# Nanobody replacements at a helix-and-strand site on FliW

A helix-borne phenylalanine marks this site on FliW, a flagellar assembly factor from Campylobacterales, amid hydrophobic strands and acidic loops. Every structure and outcome here was computed by a predictive model, and none was tested experimentally.

Target: MQFELKLPLLGFESIKQMKLTKIDDIFMQLENDTDDNKPSFTLINPFVLKPYEIDIPDSVLALLEINENSNILIFNIVVIHKPLNKSTINFLAPLIFNTDTNTMVQTILDGKAAQNHGMSECIGDFLNQGEAENA

Starting nanobody: QVQLQESGGGLVQPGGSLRLSCAASGDIPRNSPLGWYRQSPGKQRELVATIVKVLGTDHVYSVKGRFTISRENAKNAWYLQMNSLKPEDTGVYYCHARVGLKSFSWGQGTQVTVSS

Modelled complex:
Amino acid sequence: MQFELKLPLLGFESIKQMKLTKIDDIFMQLENDTDDNKPSFTLINPFVLKPYEIDIPDSVLALLEINENSNILIFNIVVIHKPLNKSTINFLAPLIFNTDTNTMVQTILDGKAAQNHGMSECIGDFLNQGEAENA
Amino acid sequence: QVQLQESGGGLVQPGGSLRLSCAASGDIPRNSPLGWYRQSPGKQRELVATIVKVLGTDHVYSVKGRFTISRENAKNAWYLQMNSLKPEDTGVYYCHARVGLKSFSWGQGTQVTVSS
């Protein structure tokens, strides 16, 4: 699915559109589908890690034309490491997608919205609970 | 503010099954993440299962294959089917959802006890 990027990504200010594709039920890929030299990001659904309570800024709601009936997606960038449980997630800077307008933005949480959301947290700290059950 | 209420908890023998229900007091946004969490004695609250909407499709994630989350499209309710229950599954089970653009709600919890 293609999305118009409504604010520049830091360090990638020339990108205007991105393609979101599913890898599996947990991970997504975000990339520019027309340029192999452009960045590709691995995204995770943060709600599979914790009850990711965030307060979407009013400016983002306005920019993406989000209302209470909008179909939105929330995903976070993961830096993949080996082993996978050492991979890190940026809970502080979620990606917000409006699938009704095909628009997206990355926002940085602040104030109360930033309180329990680290910029680089190990996903293994959240996944180990399922690992114990499977053992 | 939309309120959530769990039901269906209780005492069950090992190997038994329970079905938990979460009822919302009002409308839930269609693409809200819906979840079930649990808290065992002496432990932190942990994810059990969640439904998230990705590209117009519901995606189900459950930490344990014995547990299945489901929802009813026409109702403000979702469920946790728990099969092959073990003593380790004992705890308080909470439902959780985004109930508005900037608001989330937890239920008050329902006790599940697995003991012979």
């Amino acid at each position: 699915m293609q999305f118009e990027l409504k604010l520049p990504l830091l360090g990638f200010e020339s990108i205007k559109q991105m393609k979101l594709t599913k890898i599996d039920d947990i991970f997504m890929q975000l990339e520019n589908d027309t340029d192999d030299n452009k960045p590709s990001f691995t995204l995770i659904n943060p709600f599979v890690l914790k009850p990711y309570e965030i307060d979407i800024p009013d400016s983002v709601l306005a920019l993406l034309e989000i209302n209470e009936n909008s179909n939105i997606l929330i995903f976070n960038i993961v830096v993949i490491h080996k082993p996978l449980n050492k991979s890190t997630i940026n809970f502080l800077a979620p990606l917000i997608f409006n699938t009704d307008t095909n628009t997206m933005v990355q926002t940085i949480l602040d104030g109360k919205a930033a309180q329990n959301h680290g910029m680089s947290e190990c996903i293994g700290d959240f996944l180990n609970q399922g690992e114990a059950e499977n053992a | 503010q939309v309120q959530l209420q769990e039901s269906g908890g209780g005492l069950v023998q090992p190997g038994g099954s329970l079905r938990l229900s979460c009822a919302a007091s009002g409308d839930i946004p269609r693409n809200s993440p819906l979840g079930w969490y649990r808290q065992s004695p002496g432990k932190q609250r942990e994810l059990v299962a969640t439904i998230v909407k990705v590209l117009g499709t519901d995606h189900v994630y459950s930490v344990k294959g014995r547990f299945t989350i489901s929802r009813e499209n026409a109702k403000n309710a979702w469920y946790l089917q728990m099969n092959s229950l073990k003593p380790e599954d004992t705890g308080v089970y909470y439902c959780h959802a985004r109930v508005g653009l900037k608001s989330f709600s937890w239920g008050q919890g329902t006790q599940v006890t697995v003991s012979s």

Numbering is sequential along each chain, not by an antibody scheme. Each round made replacements in the template, the best nanobody so far, and was compared with it.

## Round 1: F104S

Phe104 in CDR3 lay against target Phe47 and Glu53. With serine, predicted binding was far weaker. Ser104 only grazed Glu53, probably being too short and polar to cover the Phe47 ring.

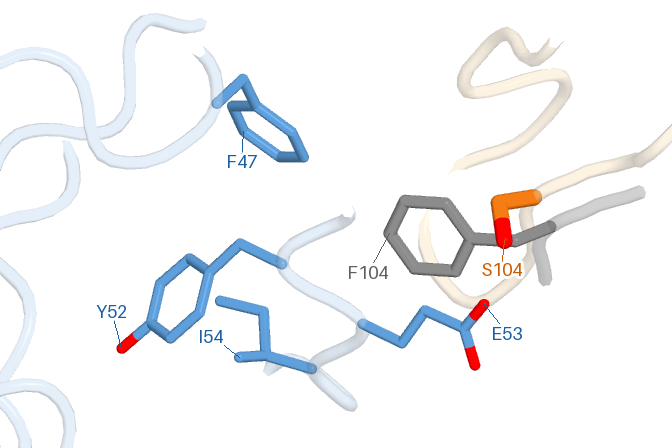
F104S near Phe47 and Glu53, with the old side chain gray, the new one orange and target residues blue. In every panel, a dashed line is a polar contact in that particular model; the text follows the consensus of the predictions, so the two can differ.

## Round 2: K53T/R98D

Lys53 in CDR2 brushed target Leu73, and Arg98 in CDR3 rested on target Ile72. The pair scored far below the template, and the model could not place the nanobody reliably. An added carboxylate may suit this acidic target poorly, though either replacement could have been responsible.

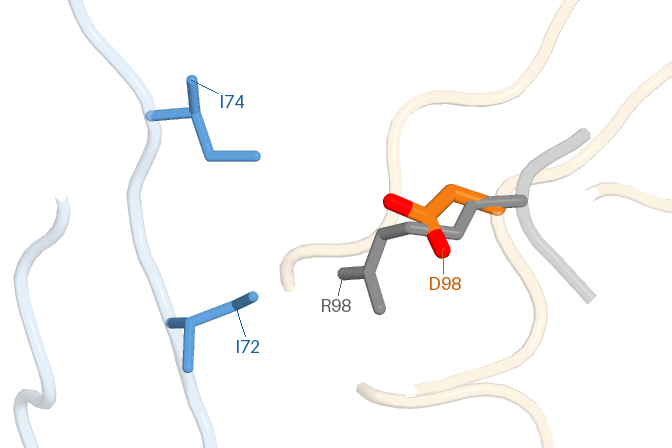
R98D with target Ile72 and Ile74.

## Round 3: P33L/L55V

Pro33 in CDR1 sat on target Phe47, and Leu55 in CDR2 on target Met1. The prediction was essentially unchanged, so the template stayed. Leu33 still met Phe47, and Val55 touched Met1 and Leu20, while some other CDR2 contacts lapsed. Both positions apparently tolerated another aliphatic side chain.

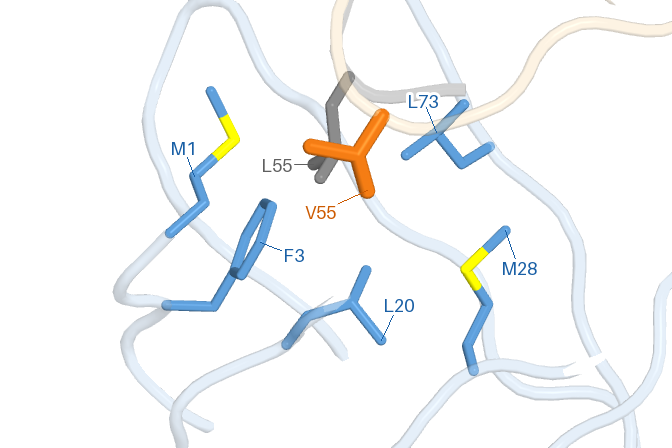
L55V with target Met1, Leu20 and Met28.

## Round 4: D58N/F104M

Asp58 in CDR2 had no lasting partner, while Phe104 covered target Phe47 and Glu53. This variant came out ahead in the prediction and became the template. Met104 kept both contacts, and Asn58 grazed target Asp25. Binder Arg30 and Asn31 gained hydrogen bonds to target Asn71 and Thr99, although those from binder His96 and Trp106 to Glu53 disappeared. Removing a negative charge near Asp25 may have helped, as may methionine's flexibility; neither was tested alone.

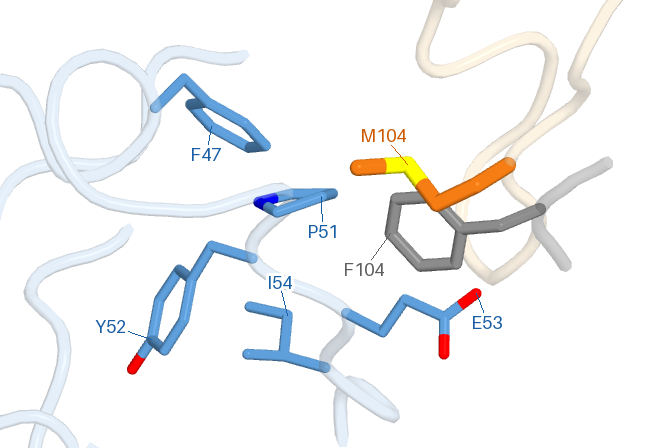
F104M with target Phe47, Pro51 and Glu53.

## Round 5: P33G

The ring of Pro33 leaned on target Phe47. With glycine, the modelled interface deteriorated sharply. Gly33 hardly reached Phe47, and binder Arg30 lost its bonds to target Asn71 and Asp100. Glycine probably both removed nonpolar surface and loosened CDR1.

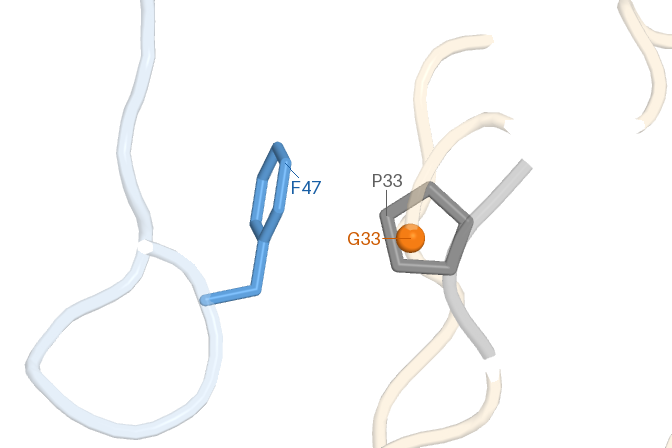
P33G beside target Phe47.

## Round 6: T57I/R98K

Thr57 in CDR2 skimmed target Lys22, and Arg98 hydrogen-bonded to the backbone of target Ile72. The variant was expected to be a much weaker binder and had no dependable pose. Lysine kept the charge, so arginine's longer reach and flat guanidinium group may matter, unless Ile57 caused the loss.

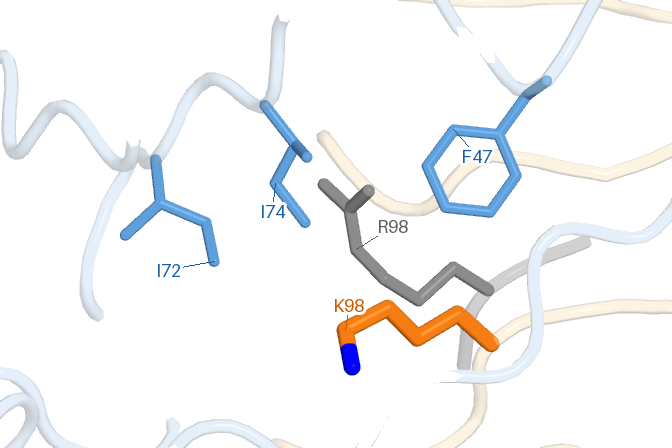
R98K with target Phe47, Ile72 and Ile74.

## Round 7: K102F

Lys102 in CDR3 formed salt bridges with target Asp55 and Asp58 and a hydrogen bond to the Ile56 backbone. Phenylalanine came out far behind in the prediction. It settled against target Ile56 and Leu61, but this nonpolar contact apparently could not repay the lost charge pairing.

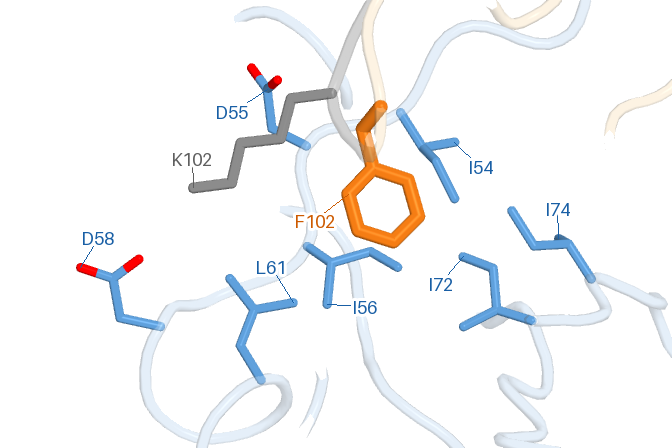
K102F with target Asp55, Ile56, Asp58 and Leu61.

## Round 8: P33A/R98E

Pro33 contacted target Phe47, and Arg98 bonded to the target's Ile72 backbone. Predicted binding was much weaker, with no trustworthy pose. Less cover for Phe47 and a reversed charge are both plausible causes.

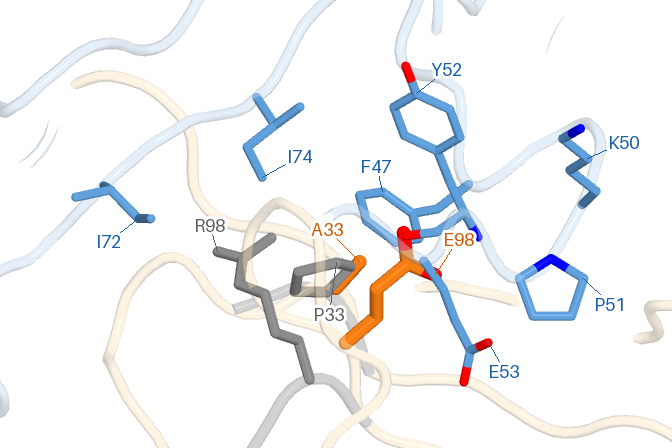
P33A/R98E laid onto the template's pose, with target Phe47 and Ile72.

## Round 9: N31L/H96R

Asn31 in CDR1 touched target Leu73 and hydrogen-bonded to Thr99, while His96 in CDR3 lay on target Pro51. The variant scored far below the template, and its placement was uncertain. Leucine cannot make that side-chain hydrogen bond, and arginine may have crowded Pro51, but no contacts were available to decide.

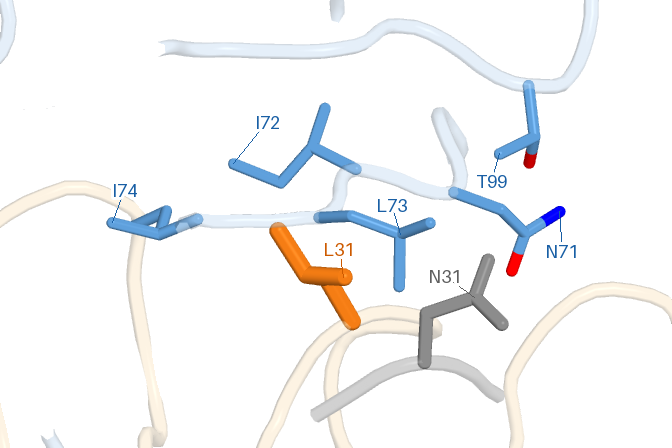
N31L laid onto the template's pose, with target Asn71, Leu73 and Thr99.

## Round 10: V54A

Val54 in CDR2 nestled against target Met28, Leu73 and Phe75. With alanine the modelled interface improved, and the replacement was carried forward. Ala54 touched only Leu73, neighbouring Leu55 gained target Thr21, and Arg98 lost its hydrogen bond to target Ile72. These contacts do not readily explain the gain; perhaps the smaller side chain let CDR2 sit more comfortably.

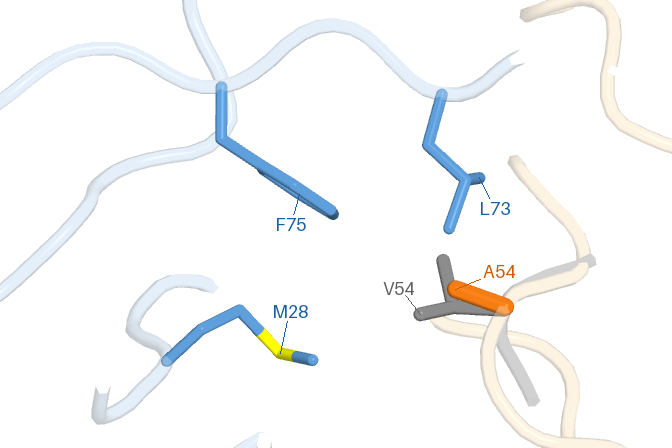
V54A with target Met28, Leu73 and Phe75.

## Round 11: R30A/G100S

Arg30 in CDR1 lay along target Asn71, hydrogen-bonded to it through the backbone, and formed a salt bridge with target Asp100. Gly100 in CDR3 just reached target Glu68. The pair came out behind in the prediction. Ala30 had no consistent partner, Ser100 still only grazed Glu68, and binder Asn31 shifted from target Leu73 and Thr99 to Asn71. The lost arginine contacts seem the likelier cause.

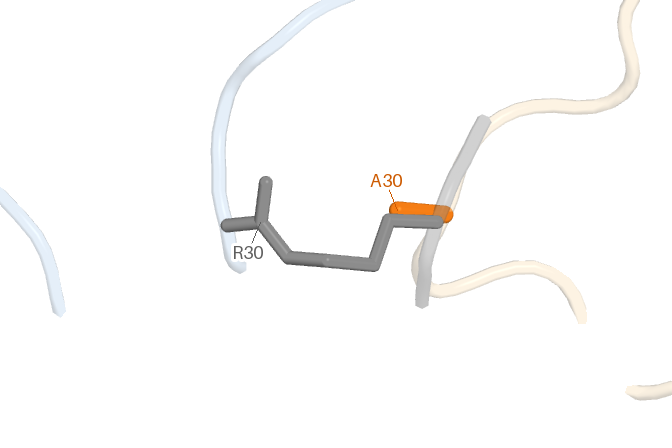
R30A with the old binder laid onto the new pose, and no target residue close enough to draw.

## Round 12: R30S/L55I

Arg30 held target Asn71 and Asp100, while Leu55 spanned target Met1, Leu20, Thr21 and Met28. The variant was expected to be a weaker binder. Ile55 kept those partners and added Lys22, but Ser30 made no stable contact and Asn31 again left Leu73 and Thr99. The resemblance to round 11 suggested that losing Arg30 was costly.

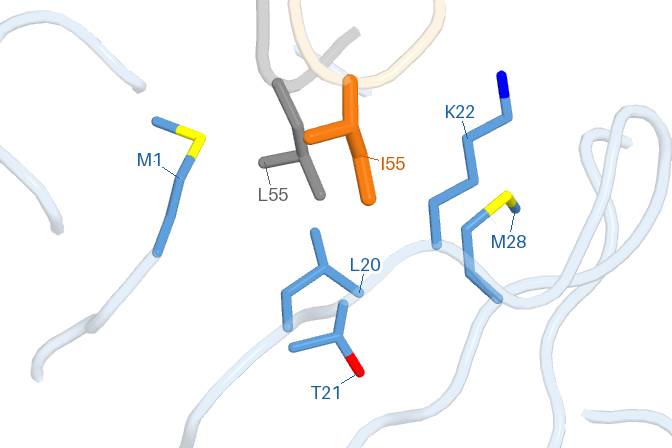
L55I with target Met1, Leu20, Thr21, Lys22 and Met28.

## Round 13: K53F/L101I

Lys53 brushed target Leu73, and Leu101 in CDR3 lay against target Leu61, Ile66 and Asn67. Predicted binding was stronger, and both replacements entered the template. Phe53 still only brushed Leu73, whereas Ile101 met Ile66, Glu68 and Ile72. Binder Arg98 regained its bond to the Ile72 backbone, and binder Leu55 and Thr57 reached target Lys22. Isoleucine's branching may have seated CDR3 better, although a contribution from Phe53 cannot be excluded.

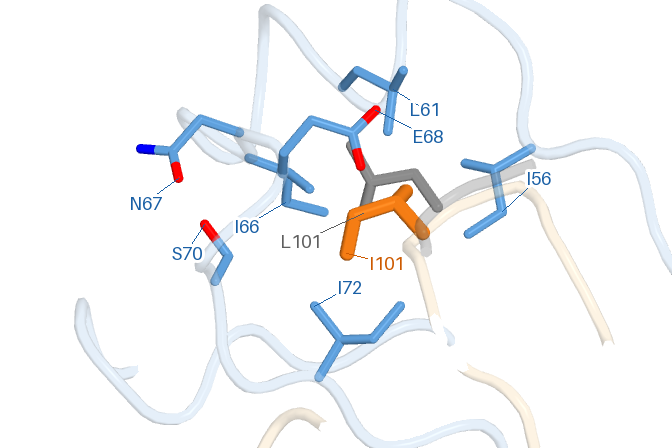
L101I with target Leu61, Ile66, Glu68 and Ile72.

## Round 14: T50H/K102R

Thr50 in CDR2 touched target Val48, while Lys102 paired with target Asp55 and Asp58 and lay on Leu61. The variant scored level with the template and was not kept. His50 added target Phe47 and a hydrogen bond to Asn45, without net benefit. Arg102 preserved the salt bridges and bonded to the target's Ile56 backbone, suggesting that either basic residue could serve.

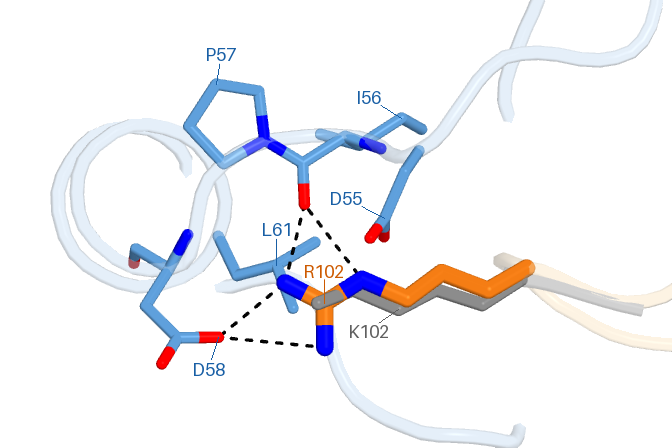
K102R with target Asp55, Ile56, Asp58 and Leu61.

## Round 15: R30S/P33G

Arg30 engaged target Asn71 and Asp100, and Pro33 rested on target Phe47. The modelled interface deteriorated greatly. Ser30 hydrogen-bonded to Asn71 but offered no salt bridge, and Gly33 lost steady contact with the target. Given round 5, glycine alone could account for much of the decline.

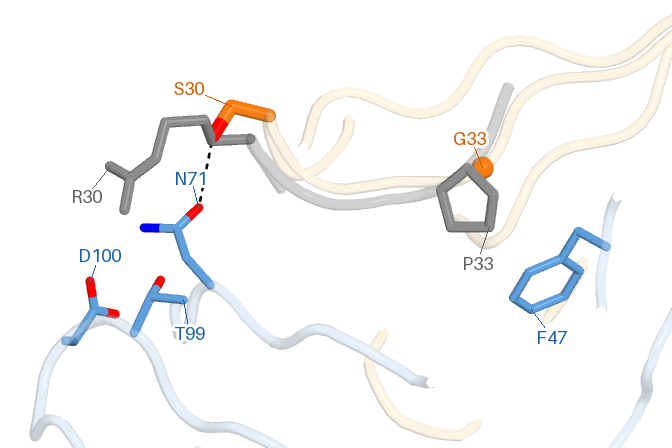
R30S/P33G with target Phe47, Asn71 and Asp100.

## Round 16: R30G/L55E

Arg30 bridged to target Asp100 beside Asn71, and Leu55 covered target Met1, Leu20, Thr21 and Lys22. The pair fell far behind in the prediction. Gly30 kept only the backbone bond to Asn71, Glu55 found no stable partner, and other CDR2 contacts slipped. A carboxylate on this largely nonpolar patch probably compounded the loss of arginine.

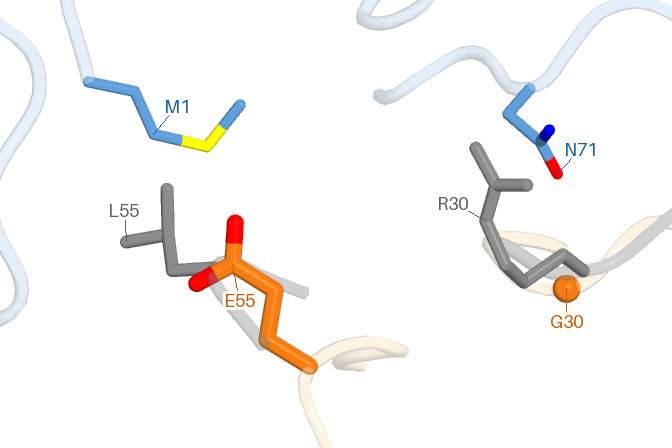
R30G/L55E with the old binder laid onto the new pose, near target Met1 and Asn71.

## Round 17: R98I

Arg98 lay on target Ile72 and bonded to its backbone. Isoleucine scored far below the template and left the model without a credible pose. This lone replacement suggested that nonpolar bulk could not stand in for arginine, and that losing Arg98 might also explain rounds 2, 6 and 8.

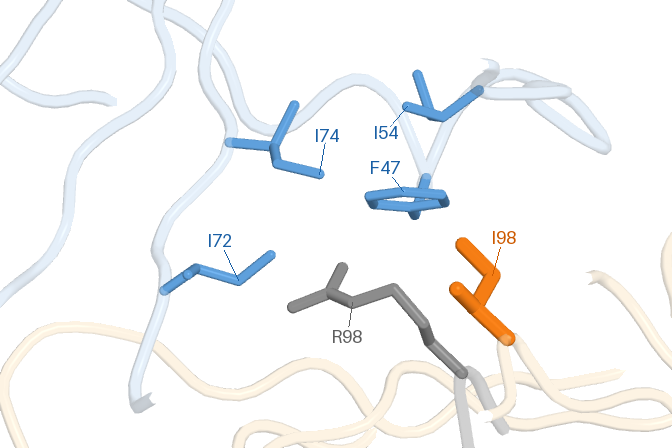
R98I with target Phe47, Ile54, Ile72 and Ile74.

## The final design

The best design came from round 13 and carried K53F/V54A/D58N/L101I/F104M. It was expected to be a much stronger binder than the starting nanobody, and its interface was modelled with confidence.

Final nanobody: QVQLQESGGGLVQPGGSLRLSCAASGDIPRNSPLGWYRQSPGKQRELVATIVFALGTNHVYSVKGRFTISRENAKNAWYLQMNSLKPEDTGVYYCHARVGIKSMSWGQGTQVTVSS

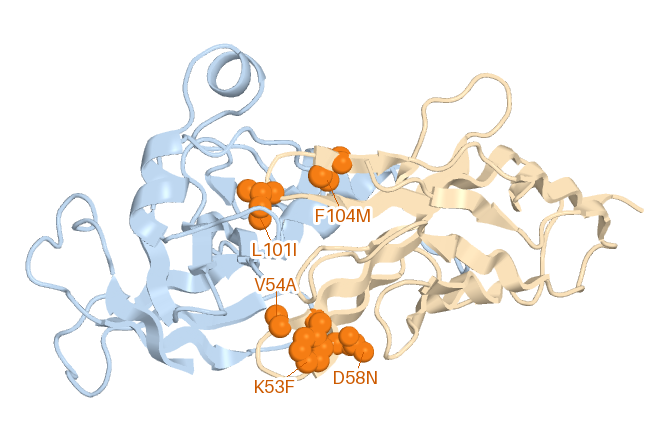
The final complex, with the target pale blue, the binder pale orange and the side chains that differ from the start as orange spheres.

## What FliW wants from a binder

The predictions favored nonpolar cover for target Phe47: proline, or perhaps leucine, at binder position 33, and methionine or phenylalanine at 104. In CDR2 they favored alanine over valine at 54, beside target Leu73, and an aliphatic residue at 55, over target Met1 and Leu20. Ile101, against target Ile66 and Ile72, helped only as part of a pair, as did Phe53 and Asn58. Framework Tyr37, Leu47, Tyr61 and Trp106 covered target Val48 and Pro51 but were never varied.

They also favored well-placed positive charges on the binder: Arg98 at the target's Ile72 backbone, lysine or arginine at 102 for target Asp55 and Asp58, and probably Arg30 for target Asn71 and Asp100.

On the same computed evidence, the clearest things to avoid were glycine at 33, serine at 104, phenylalanine at 102 and giving up Arg98. Glutamate at 55 and the N31L/H96R combination were also suspect, although their individual effects were not isolated.